Client: The target is a Panacea domain-containing protein from Mycoplasmopsis pullorum, similar to the antitoxin SocA. Its site spans helices and a loop, mixing nonpolar and charged side chains.

The target sequence is: MMTLREVSYSFQDLSIKLYDTKITLKKLSYLTYFYVKSYVLDYDLWPFPVAMKMNVDDFVITKLKSFYGLDNARRFKIKDPIEMKRVYSIFEEYGLWTEEALLEEIRREPWYTKISHLKSTNGLYYHVSKFDIKNALESQSTPEEIVPLYFIDDDEYTY

The starting minibinder, 81 residues long, is: SLEEELKKFTLEELEDYLALDQLFLVLHSGRIARFKATSDPDDEEDRATLATLENGAGTIKTYIVYAKKAIPEKIREDANQ

Consultant: The binder's second helix lies across target L14, L18, M84 and Y88, while its third meets target K17, L18 and Y19. All structures and outcomes here are computed, and none has been checked by experiment. Each round edits the best design so far, the baseline.

Client: What does L20->I do? In the second helix, binder L20 touches target F76, I78 and M84.

Consultant: It is predicted to be advantageous and becomes the baseline. I20 keeps only the I78 contact, so contacts don't explain the gain. The branched shape may simply sit better beside the target loop.

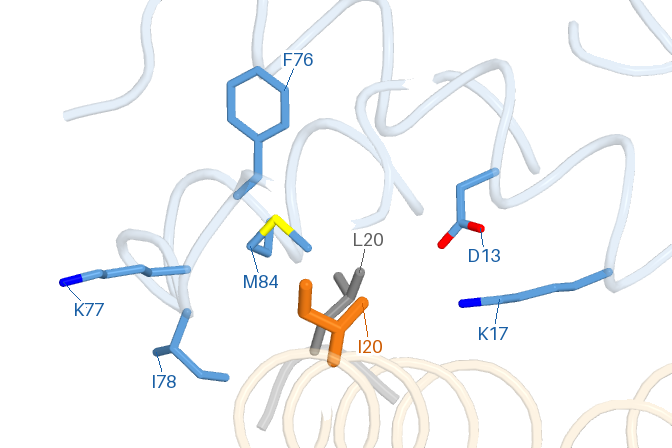
L20->I near target K17, F76, I78 and M84, with the old side chain gray, the new one orange and target residues blue. In every panel, a dashed line is a polar contact in that particular model; the discussion ignores those that don't recur across predictions.

Client: And A19->E with R31->F, on the same helix? A19 grazes target I78, while R31 hydrogen-bonds to target Y19, touches Y88 and forms a salt bridge with E92.

Consultant: The pair is predicted to be tolerated, and the baseline stays. E19 finds no steady partner, and F31 rests against E92. New contacts from binder I20 to target M84 and binder L53 to target Y19 may offset the lost polar bonds.

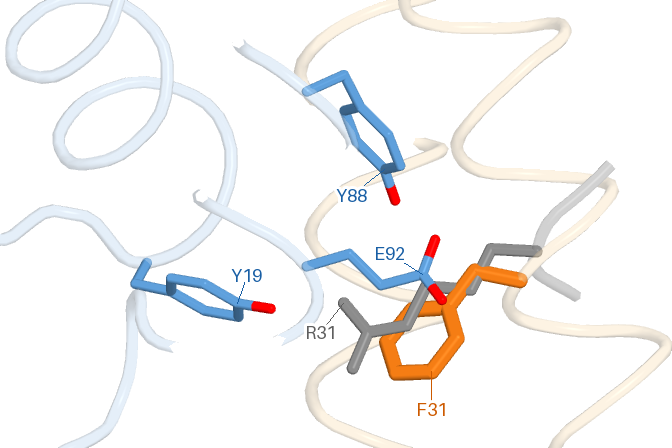
R31->F beside target Y19, Y88 and E92.

Client: What about E13->Y with A19->R? E13, early in the second helix, forms a salt bridge with target R74, and A19 skims target I78.

Consultant: This scores far below the baseline, with no reliable binding arrangement. Removing an acid and adding a positive charge near a basic loop is a plausible cause, though neither edit is isolated.

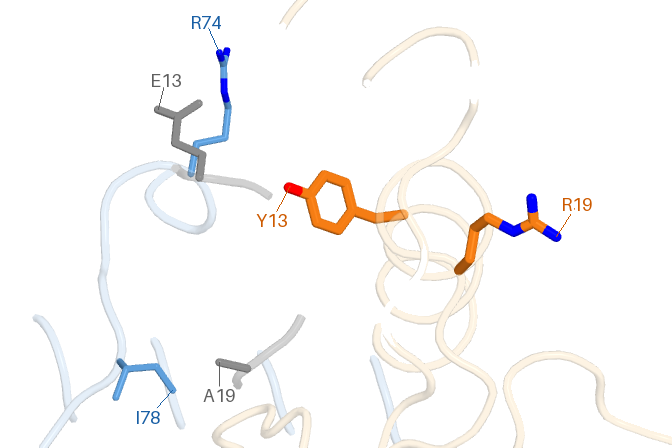
E13->Y and A19->R overlaid on the earlier pose, with target R74 and I78.

Client: In the third helix, I60 rests on target L18. How does I60->H fare?

Consultant: It is predicted to be very damaging, and the binder cannot be placed with confidence. A polar ring probably suits the nonpolar L18 surface poorly.

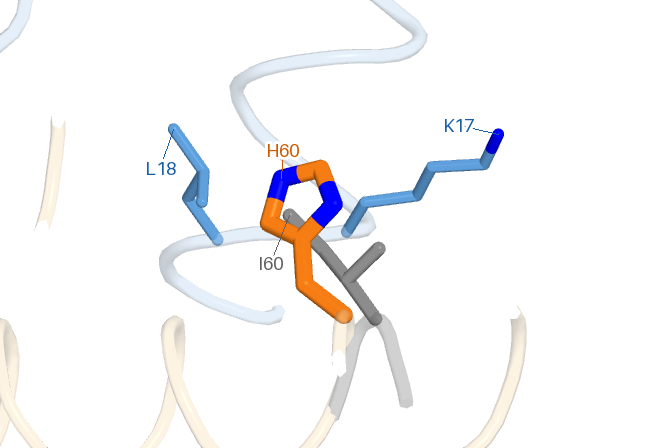
I60->H beside target K17 and L18.

Client: Next is K8->L with L27->M. In the first helix, K8 has a backbone hydrogen bond to target R74, and in the second, L27 lies against target K85 and Y88.

Consultant: Predicted binding is much weaker, with no dependable pose. A backbone bond need not depend on the side chain, which casts suspicion on the longer, more flexible methionine, but either edit could be responsible.

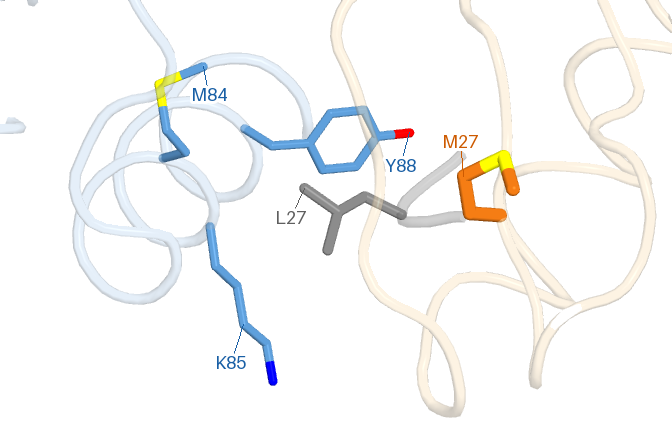
L27->M overlaid on the earlier pose, with target M84, K85 and Y88.

Client: How about E13->D with I20->N? E13 pairs with target R74, and I20 touches target I78.

Consultant: Together they are predicted to destabilize the complex. D13 only brushes target K77, N20 meets F76 and I78, and binder R31 loses its salt bridge to target E92. The shorter acid may lack reach, and a polar amide may be costly among nonpolar neighbours.

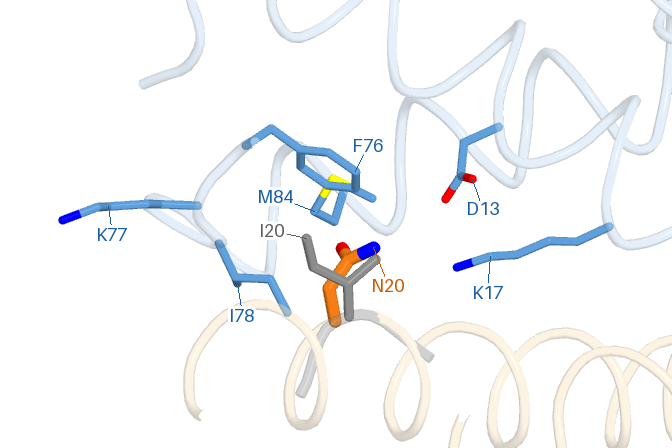
I20->N near target F76, K77, I78 and M84.

Client: Binder L23, in the second helix, contacts target P81 and M84. What happens with L23->F?

Consultant: It is predicted to be harmless but is not carried forward. F23 keeps both contacts and adds target I78. There seems to be room for a ring, without a clear reward for it.

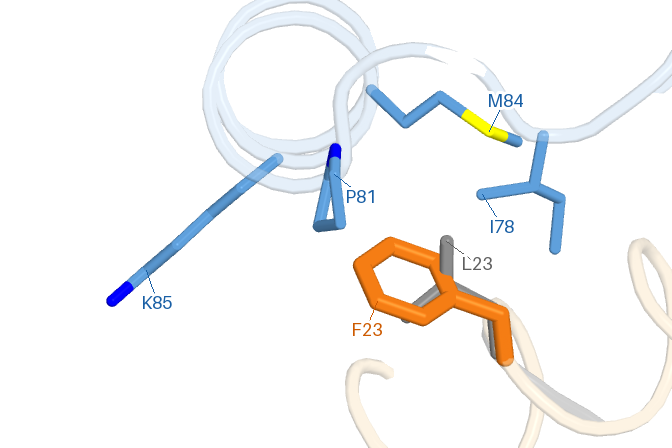
L23->F among target I78, P81, M84 and K85.

Client: And L27->V with Y63->F? L27 touches target K85 and Y88, and Y63, in the third helix, lies along target K17.

Consultant: That round scores far below the baseline. Both new residues keep the same partners, so the contacts offer no explanation. Valine may fill the space less well or favor the helix less, and the missing tyrosine hydroxyl could also matter.

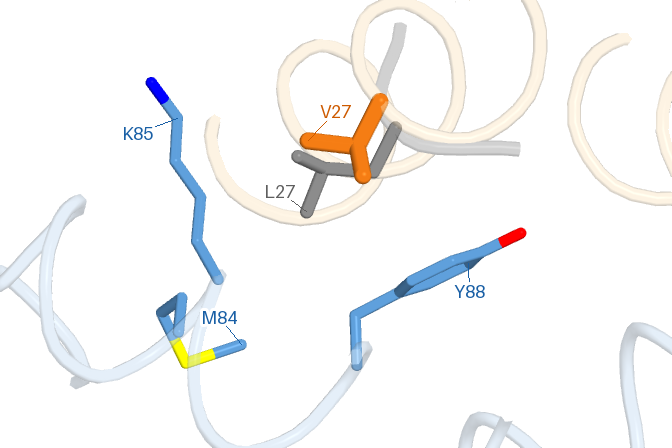
L27->V beside target M84, K85 and Y88.

Client: What does I60->L do, given that I60 touches target L18?

Consultant: Predicted binding is stronger, and L60 joins I20 in the baseline. It reaches target K17 as well as L18. Moving the branch outward probably lets it meet the lysine's carbon chain while staying nonpolar.

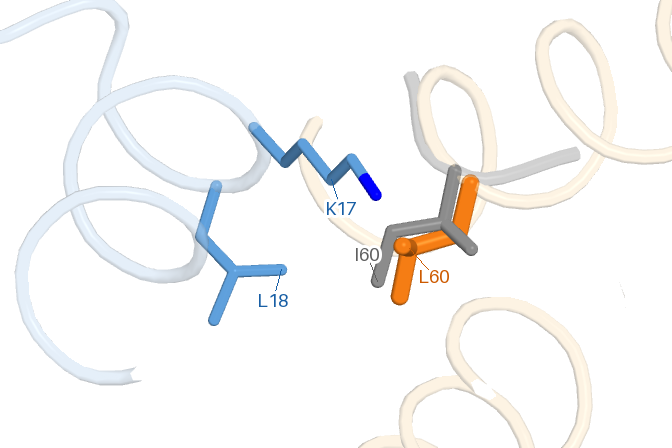
I60->L beside target K17 and L18.

Client: Then E13->R with L60->I? E13 now forms a salt bridge with target R75, and L60 touches target K17 and L18.

Consultant: This is predicted to be very harmful, leaving no trustworthy pose. The previous baseline differs from this variant only at position 13, so the collapse points to the charge reversal. Arginine there is probably repelled by target R74 and R75.

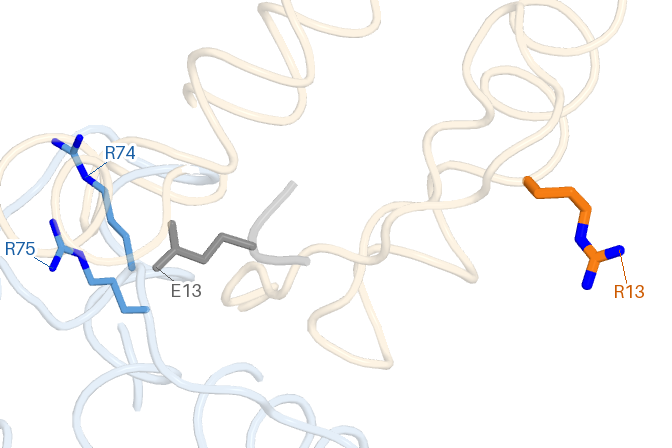
E13->R overlaid on the earlier pose, with target R74 and R75.

Client: What of G56->E with L60->D, both in the third helix? G56 lightly touches target K17 and L18, the same pair that L60 covers.

Consultant: Predicted binding is far weaker, and no convincing complex emerges. Although K17 is positive, acids here probably pay a heavy price for shedding water against L18. Glutamate may also crowd the space glycine leaves open.

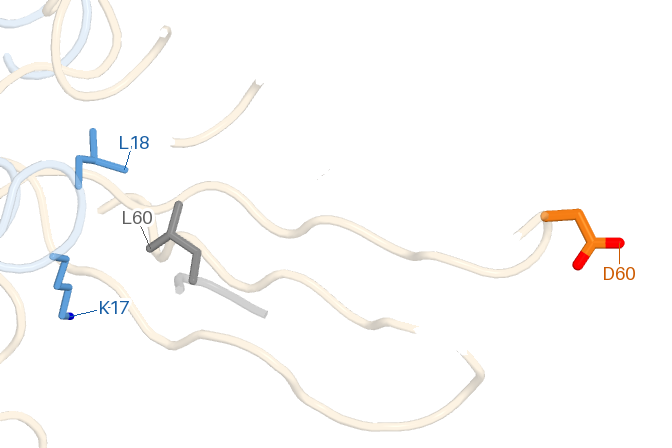
L60->D overlaid on the earlier pose, with target K17 and L18.

Client: How do R31->L and Y63->I compare? R31 touches target Y88 and pairs with E92, while Y63 contacts target K17.

Consultant: They score about level with the baseline, which stays. L31 still touches E92, and I63 still touches K17. In this combination, neither the salt bridge nor the aromatic ring appears essential.

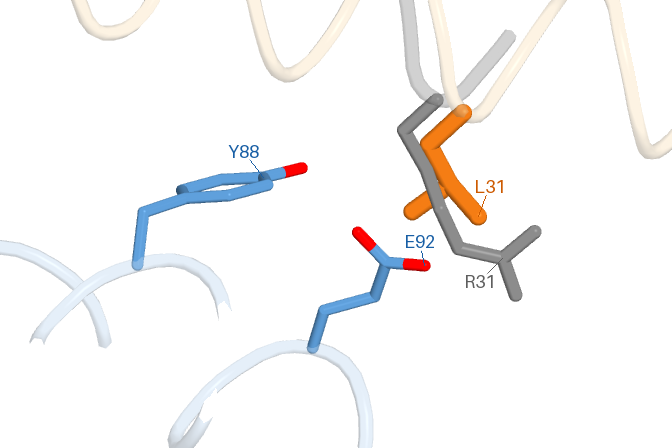
R31->L beside target Y88 and E92.

Client: And I20->L with R31->K? I20 contacts target I78, and R31 has those same links to target Y88 and E92.

Consultant: The pair scores below the baseline. L20 regains target F76 and M84, while K31 keeps the salt bridge but loses Y88. Undoing the first round's edit could account for this, so the lysine's share is uncertain.

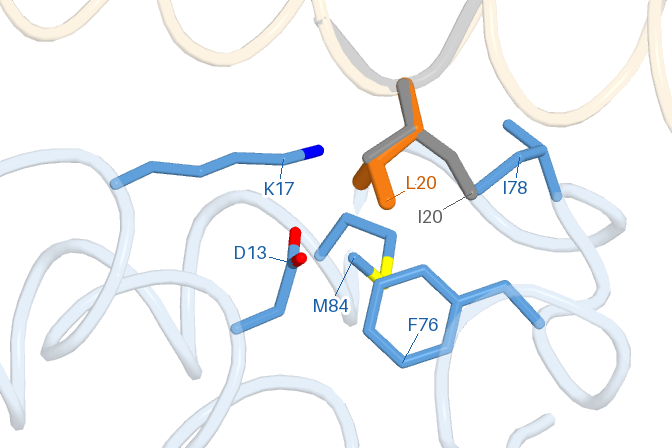
I20->L near target K17, F76, I78 and M84.

Client: In the second helix, D21 forms a salt bridge with target K17 and sits near the like-charged target D13. What does D21->E do?

Consultant: It is predicted to be damaging. E21 touches K17 but loses the salt bridge, and remains near D13. In this setting, the longer chain seems to keep the repulsion while giving up attraction.

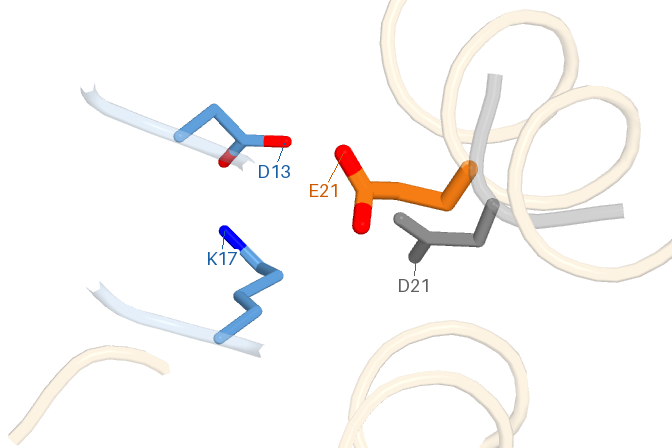
D21->E beside target D13 and K17.

Client: What about F9->W with F24->I? F9, in the loop after the first helix, touches target R74, and F24, midway along the second, touches target L14 and M84.

Consultant: They are predicted to stabilize the complex, and both enter the baseline. W9 spans target R74 and R75, while I24 keeps L14 and M84. A broad indole ring suits arginine neighbours, and isoleucine may fit the nonpolar patch more easily, but the credit cannot be divided.

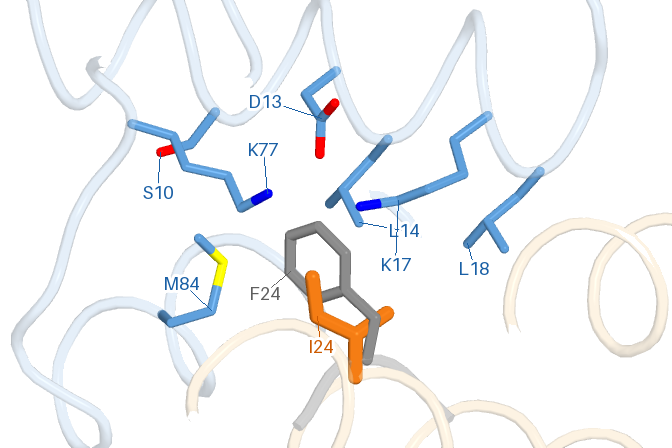
F24->I among target L14, K17, L18 and M84.

Client: Now D21->E with L60->V? D21, still near target D13, pairs with both K17 and K77, and L60 touches target K17 and L18.

Consultant: This scores above the baseline and replaces it. E21 holds both salt bridges and lies against K17, V60 touches only K17, and binder I24 gains a K17 contact. Since D21->E alone scores lower in the earlier setting, its effect may depend on its neighbours. Perhaps smaller residues at 24 and 60 let K17 settle differently, though neither edit is isolated here.

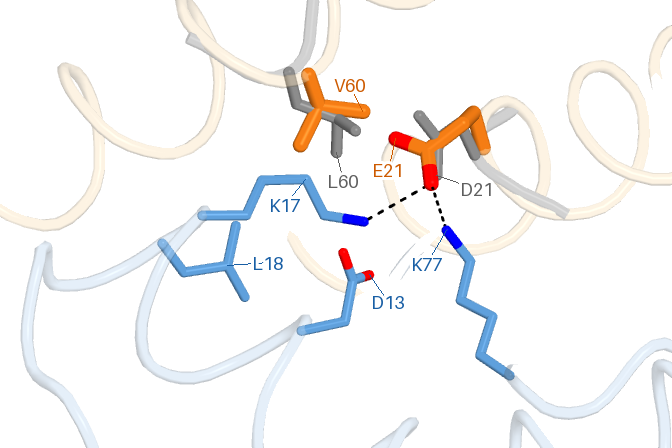
D21->E and L60->V with target D13, K17, L18 and K77.

Client: With V60 touching target K17, what does V60->I change?

Consultant: Predicted binding is essentially unchanged, so V60 stays. I60 adds target L18, but binder I24 loses target K17 and binder L53 loses target Y19, which may even out the trade.

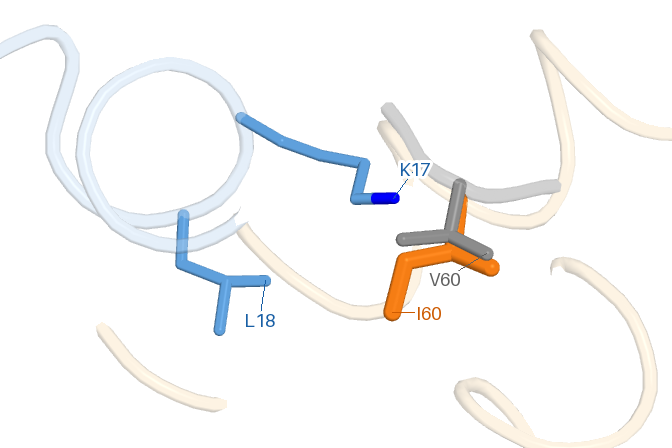
V60->I beside target K17 and L18.

Client: And H28->I with R31->M? H28, in the second helix, touches target L18 and Y88 and hydrogen-bonds to Y88. R31 hydrogen-bonds to target Y19 and touches E92.

Consultant: The pair is predicted to be strongly damaging. I28 keeps only L18, M31 touches Y88 and E92, and both hydrogen bonds disappear, as does a salt bridge from binder E5 to target R74. Other nonpolar residues at 31 are tolerated in earlier pairs, so losing histidine is the likelier cause, though unproven.

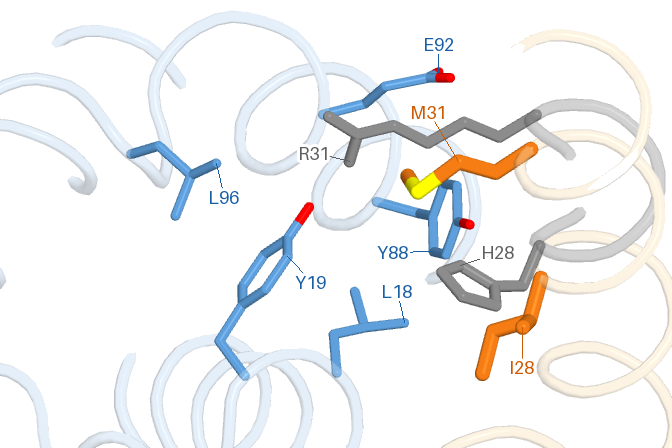
H28->I and R31->M among target L18, Y19, Y88 and E92.

Client: Which design comes out best overall?

Consultant: The one carrying F9->W, L20->I, D21->E, F24->I and I60->V. It scores far above the start, with a confidently predicted interface.

Its sequence is: SLEEELKKWTLEELEDYLAIEQLILVLHSGRIARFKATSDPDDEEDRATLATLENGAGTVKTYIVYAKKAIPEKIREDANQ

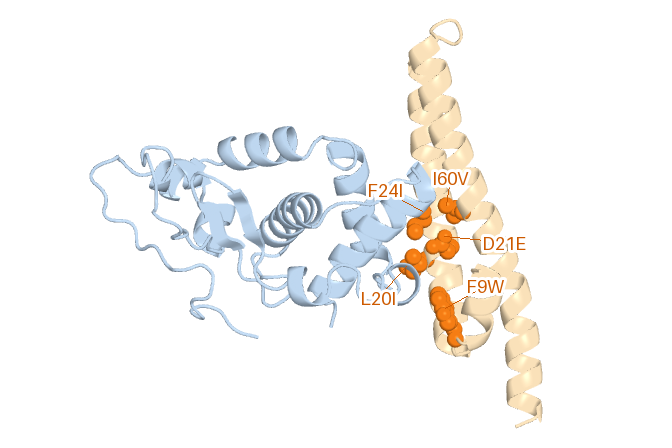
The whole final complex, with the target pale blue, the binder pale orange and side chains that differ from the start as orange spheres.

Client: So what does this target want from a binder?

Consultant: The predictions favor a nonpolar face on the second helix. Binder I20 sits by the target loop, leucine or phenylalanine at 23 by target P81, I24 on target L14 and M84, and L27 on target K85 and Y88. Beside them, binder H28 supplies a hydrogen bond to target Y88. On the third helix, position 60 favors an aliphatic side chain near target K17 and L18, with the best size apparently depending on its neighbours.

Around that core, the predictions favor partners for the target's basic residues: binder W9 and E13 by target R74 and R75, and an acid at 21 that can pair with target K17 and K77. Binder positions 31 and 63 look more permissive.

They disfavor a positive charge at 13 and histidine at 60. On the weaker evidence of paired edits, they also disfavor acids at 56 and 60, asparagine at 20, and replacing L27 or H28. Extra contacts alone do not ensure stronger predicted binding.